Q: How does the starting minibinder sit on its target, the co-chaperone DjlA N-terminal domain-containing protein from Alphaproteobacteria?

Target: MFNALRDFMRQIGNKPETHRYSDDDKRLALAALLVHCTAIDGVVDEVERDKLRVLLADEFALAGDELETLISEAIAADNEAVDLYRFTSVLTRNLPAEDRVHVVEKLWEIVFADGKVHEFEDNLVWRIAELLGVARHDRLAMKFSVAKRQGMNKTQD

Starting design: GEEERARFLARKLRALLERAREIRAADPDGSDPLSQARLRAIRTNMALHIYRFSRRFGEEAAERVVERVLAQ

In silico complex, binder last:
């Protein structure tokens, strides 16, 4: 406790040279949001993990142990987080608007991966996009763009 | 099993409610757009956790967890 307080005071006393998050921080935040959208009953099974592998490998050019480490770290981060703002704030502070629209595109890609979108998944992506500061028309444009690319009709249940 | 998942759900709901109370206290008039977006996201997130639990263990089990959280 006293060492942690001393470290905190030392950190406050030192002016940071930058307030930029590392590429690793942004990568982890995106991965954690994808994890949150894929988990069923709070569990990421092998089917859901395969979806994450495809998207994260493509997005970050990752493979093998590095990819598996990112997924494991994202699952842990998602489990520890109180709310999604922890992740969206990292992205909002460190990505320009067009890159935040790309994040929303990736979120739609993961929820459309099974060919069927549940109402709760739709609502979740919408709330994340709102926190990312993505304009309403871009949210819809990315949803329809992803649906068209994956050759699926939107399921109304 | 079910009791372990129920404890997980209760923990998540309590944390989200506490965060919502903090956000409301910091924006009592509801005038800050970011605060309102966070509250909407918290509400959706709580509903998602409850839905996921209820699909596996039934609505009555989910209601018991929610009642336990509200009763403290």
């Amino acid at each position: 406790m006293f060492n942690a307080l001393r470290d905190f005071m030392r950190q406050i006393g030192n002016k940071p040279e930058t307030h930029r998050y590392s590429d690793d921080d942004k990568r982890l935040a995106l991965a954690a949001l994808l994890v949150h959208c894929t988990a069923i009953d709070g569990v990421v099974d092998e089917v859901e993990r395969d979806k994450l592998r495809v998207l994260l490998a493509d997005e970050f050019a990752l493979a093998g142990d590095e990819l598996e480490t990112l997924i494991s770290e994202a699952i842990a981060a998602d489990n520890e987080a109180v709310d999604l703002y922890r992740f969206t704030s990292v992205l909002t502070r460190n990505l320009p608007a067009e890159d935040r629209v790309h994040v929303v595109e990736k979120l739609w890609e993961i929820v459309f991966a099974d060919g069927k979108v549940h109402e709760f998944e739709d609502n979740l992506v919408w709330r994340i996009a709102e926190l990312l500061g993505v304009a309403r028309h871009d949210r819809l444009a990315m949803k329809f763009s992803v649906a068209k690319r994956q050759g699926m009709n939107k399921t109304q249940d | 099993g079910e009791e372990e998942r129920a404890r997980f759900l209760a923990r998540k709901l309590r944390a989200l409610l506490e965060r919502a109370r903090e956000i409301r206290a910091a924006d009592p008039d509801g005038s800050d757009p970011l605060s309102q977006a966070r509250l909407r996201a918290i509400r959706t997130n709580m509903a998602l956790h409850i839905y996921r639990f209820s699909r596996r263990f039934g609505e009555e089990a989910a209601e018991r967890v929610v009642e336990r959280v509200l009763a403290q």

A: Binder helix 2 lies across target H36, Y85 and the helix from F120 to L131. Helix 1 meets the target loop around D83, which forms salt bridges with binder R19 and R38. All structures and binding effects here are computed, not measured. Each round alters the template, the best design so far.

Q: Is A37T/R40K a gain-of-affinity pair?

A: No, predicted affinity falls. Binder T37 adds contact with target L131, but K40 loses arginine's salt bridge to target E130 while staying near the positive R127. That uncompensated repulsion may be the cost, though neither substitution is tested alone.

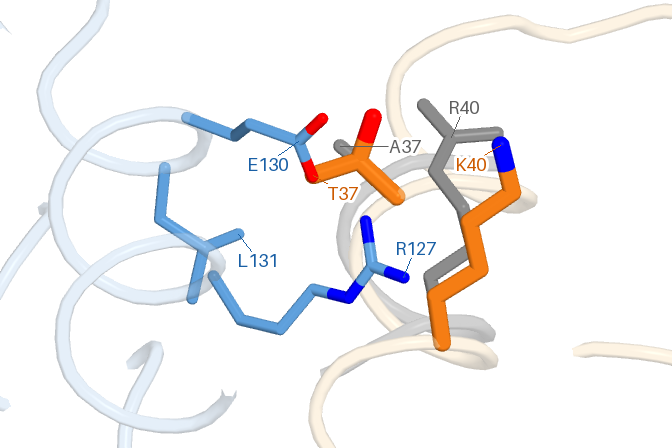
A37T/R40K near target R127, E130 and L131, with old side chains gray, new ones orange and target residues blue. Here and below, any dashes link polar atoms that lie close in one sampled model; only those that persist from model to model count as bonds in the text.

Q: Is A47I bad news for binding?

A: Neither good nor bad, by prediction, so A47 stays. Both side chains rest against target F120, and the extra bulk finds no new partner.

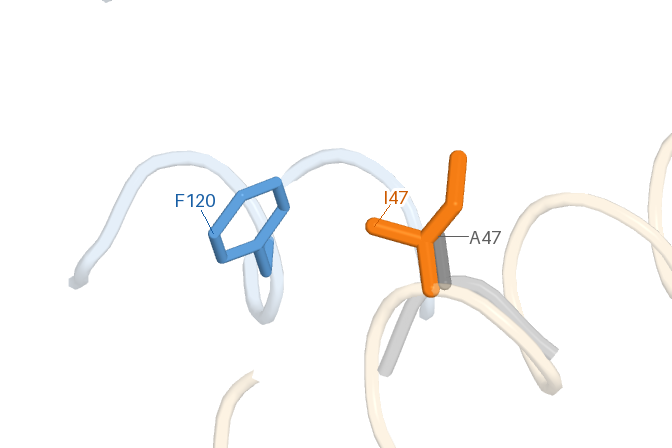
A47I beside target F120.

Q: Is A41Y worth pursuing?

A: No, it is predicted to bind far worse. Alanine touches target L131; tyrosine also reaches D83, L84, L124 and R127 and hydrogen-bonds to H36. However, binder K12, L16 and L48 each lose a contact, suggesting that the ring disturbs the wider fit.

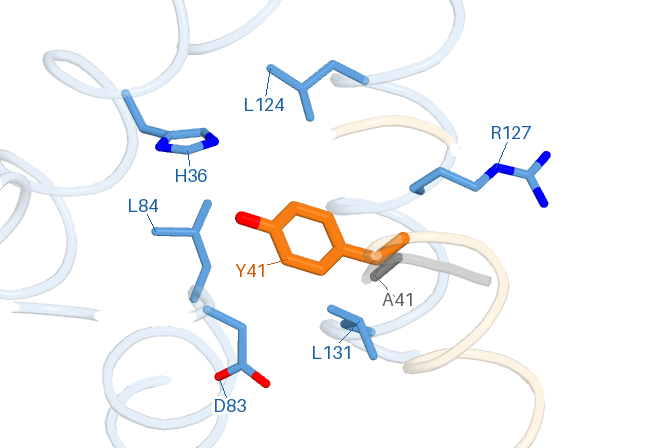
A41Y among target H36, D83, L84, L124, R127 and L131.

Q: Would you expect R19S to help engage the target?

A: No, it should hinder engagement. Arginine lies against target V82 and pairs with D83, whereas serine seems too short for either job. Binder L16 also loses touch with target D83.

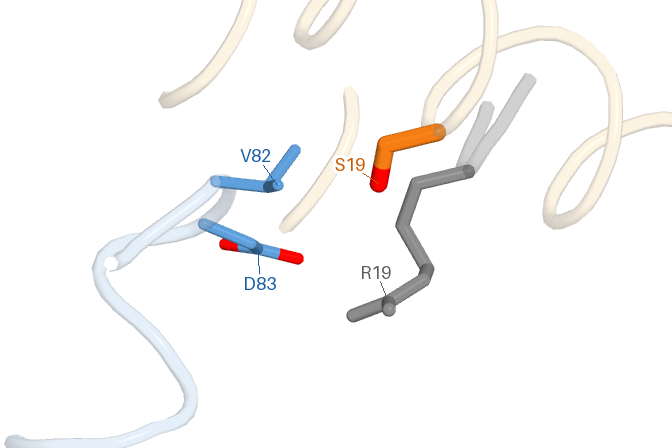
R19S beside target V82 and D83.

Q: Does R19H/R40G raise affinity?

A: No, modelled affinity drops. Binder H19 hydrogen-bonds to target D83, and the G40 backbone to target R127, but both arginines' salt bridges, to target D83 and E130, disappear. The new bonds may be poor replacements, and glycine can also destabilize a helix.

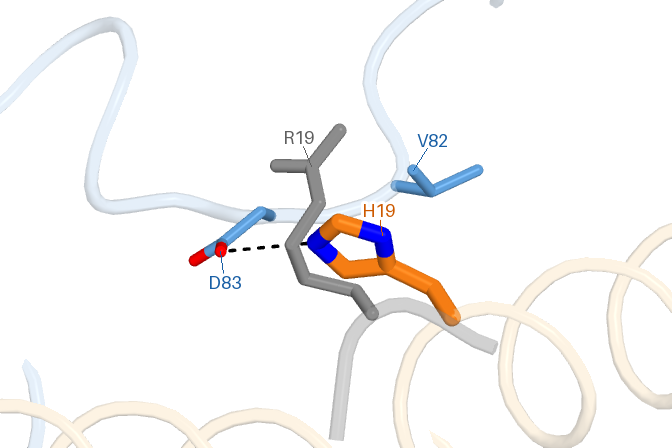
R19H beside target V82 and D83.

Q: Is F8Y/Y51W bad news?

A: No, it is good news for predicted binding and becomes the template. Binder F8 only grazes target N79; Y8 hydrogen-bonds to N79 and the G42 backbone, lying against target D41 and G42. Binder W51 extends the contact with target F120 to H118 and E121. Either substitution, or both, could be responsible.

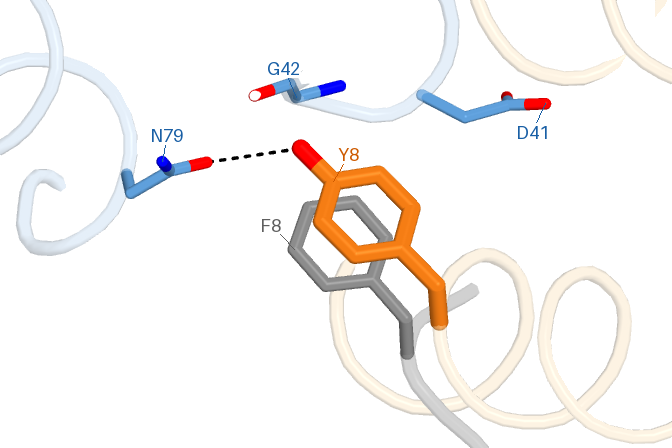
F8Y near target D41, G42 and N79.

Q: Is the T44Y variant worth pursuing?

A: No, it is computed to bind worse. Threonine nestles among target N123, L124 and R127. Tyrosine loses L124, and binder R40 stops packing against target R127, so the ring is probably too large here.

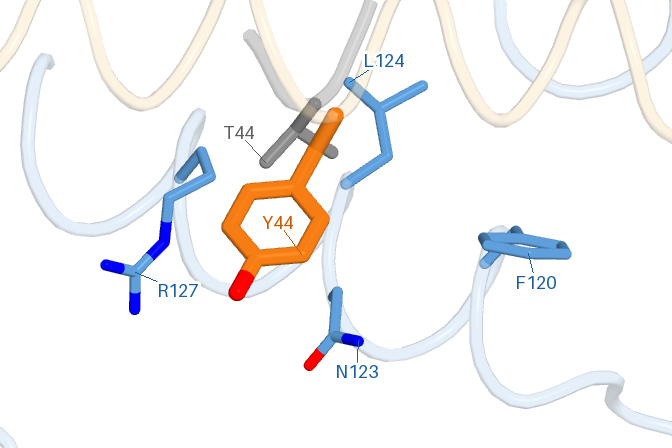
T44Y near target F120, N123, L124 and R127.

Q: Should Y8E/A47Y help engagement?

A: No, it is expected to hinder it. Binder E8 gives up tyrosine's hold on target D41, G42 and N79, while Y47 still touches only target F120. The lost contacts are a plausible cause, though the pair leaves that unproven.

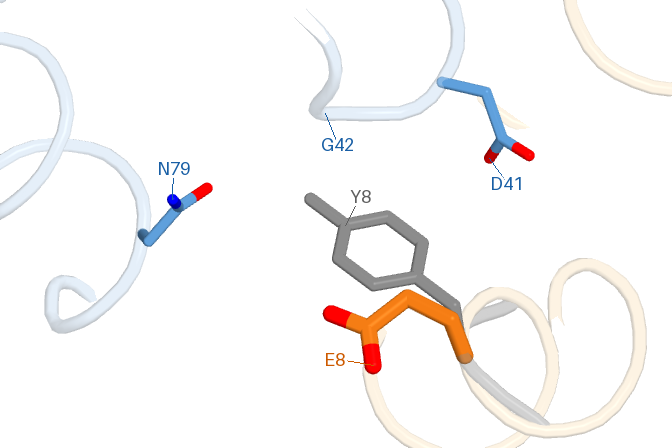
Y8E near target D41, G42 and N79.

Q: Is N45D a gain-of-affinity substitution?

A: Yes, predicted affinity improves, and D45 joins the template. Both residues hydrogen-bond to target H36, so the contacts alone do not explain the gain. A charged acceptor may make that bond stronger.

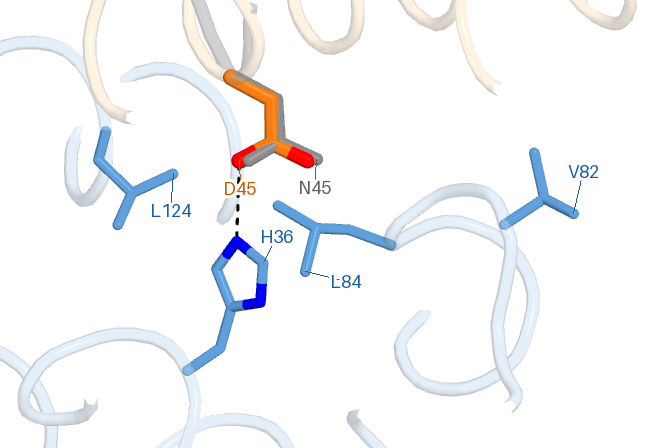
N45D near target H36, V82, L84 and L124.

Q: Does Y8S/A41D spell bad news for binding?

A: Yes, the prediction is far worse, with no reliable placement of the binder from which to read contacts. Serine removes the ring that meets target D41 and G42, and the binder's new aspartate would put a charge beside hydrophobic target L131. Both could hurt.

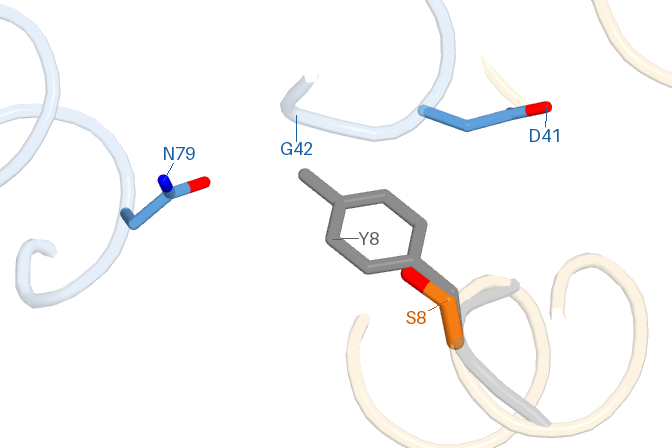
Y8S laid onto the template's pose, near target D41, G42 and N79.

Q: Is L16D/D45T worth taking further?

A: No, modelled binding is far worse. Binder L16 leans on target D83, but D16 only brushes V82, perhaps repelled by D83. Binder T45 keeps the hydrogen bond to target H36 without the charge. Binder Y8, A41 and L48 also lose contacts, despite gains at R19 and R52.

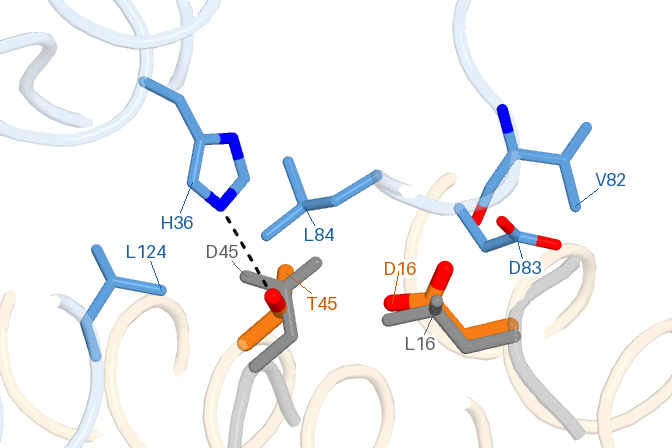
L16D/D45T near target H36, V82, D83, L84 and L124.

Q: Would you expect W51F/R52I to help?

A: No, it should hinder engagement. Binder F51 keeps target H118 and F120 but loses E121. Binder I52 still touches target I40 but cannot make arginine's hydrogen bonds to the backbone of H36, C37 and A39. Binder Y8 loses its hydrogen bonds too, and new contacts with target I40 apparently do not compensate.

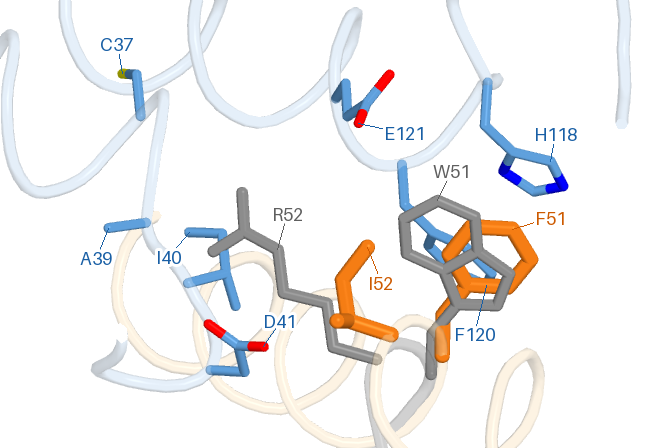
W51F/R52I near target C37, A39, I40, D41, H118, F120 and E121.

Q: Does A41L/T44A bring a gain in affinity?

A: Yes, computed affinity rises, and both enter the template. Binder L41 keeps target L131 and adds L84 and R127, while A44 retains threonine's partners, target N123, L124 and R127. Binder W51 gains a hydrogen bond to target H118 as Y8 loses one to target N79. Leucine may fill a hollow that cannot comfortably take tyrosine, but its share of the gain is unknown.

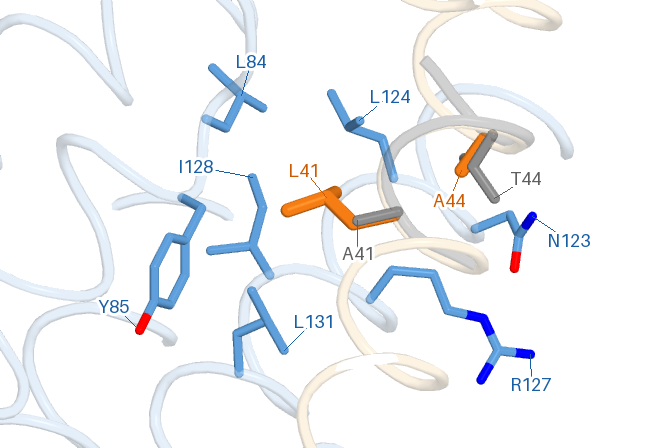
A41L/T44A among target L84, Y85, N123, L124, R127, I128 and L131.

Q: Is R5A/A37E bad news?

A: Neither good nor bad in the prediction, so the template stands. Binder A5 loses arginine's hydrogen bond to the target D41 backbone. Binder E37 keeps alanine's contacts with target E130 and L131 but brings like charges together. Binder R56 gains contact with target I40, yet the contacts do not clearly explain the tolerance.

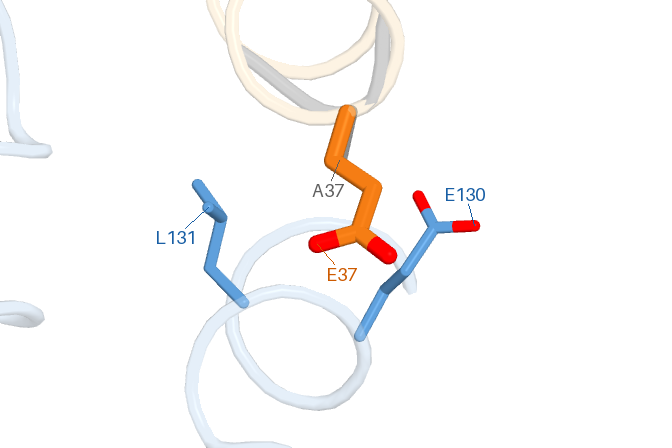
A37E beside target E130 and L131.

Q: Is K12I/D45E worth pursuing?

A: No, it is predicted to bind worse. Binder I12 loses lysine's hydrogen bond to the target A81 backbone. Binder E45 trades target H36 for the L84 backbone and approaches the negative D83, which suggests that length matters as well as charge.

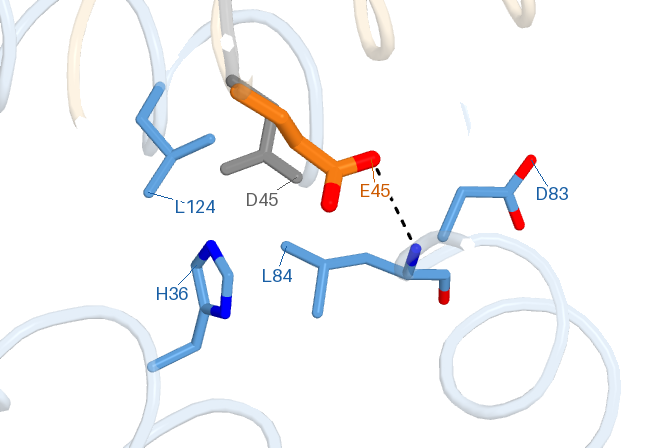
D45E near target H36, D83, L84 and L124.

Q: Would A44G/D45S help the binder engage?

A: No, engagement is expected to suffer. Binder G44 scarcely reaches target N123 and L124, and S45 loses the hydrogen bond to target H36. Both may be too small, and new hydrogen bonds from binder Y8 and K12 do not appear to offset that.

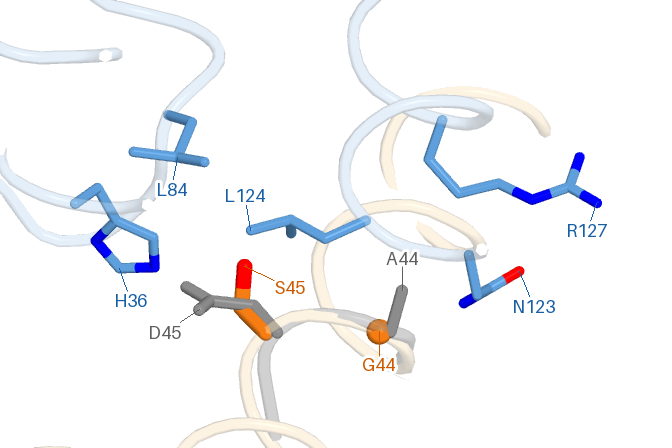
A44G/D45S near target H36, L84, N123, L124 and R127.

Q: Which design comes out best across the rounds?

A: The template carrying F8Y/A41L/T44A/N45D/Y51W. It is predicted to bind far better than the start, with a confidently modelled interface.

Final design: GEEERARYLARKLRALLERAREIRAADPDGSDPLSQARLRLIRADMALHIWRFSRRFGEEAAERVVERVLAQ

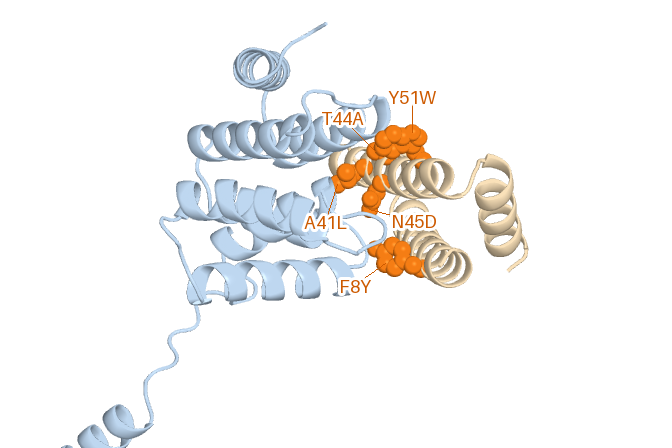
The final complex, with the target pale blue, the binder pale orange and side chains that differ from the start as orange spheres.

Q: What does this target want from a binder?

A: In the middle of binder helix 2, the predictions favor leucine at 41 against target L84 and L131, together with a small alanine at 44, and aspartate at 45 for target H36. On the flanks, they favor binder Y8 on the target loop at G42, combined with binder W51 across target H118, F120 and E121.

They also favor keeping binder K12 and L16 by the target loop from A81 to D83, along with the binder's arginines: R19 and R38 for target D83, R40 for target E130, and R52 for the target backbone around C37. Much of this evidence comes from paired substitutions.

They disfavor tyrosine at binder positions 41 and 44, designs that add acids at 8, 16 or 41, and trimming side chains until their contacts vanish. Extra bulk at 47 brings no predicted benefit.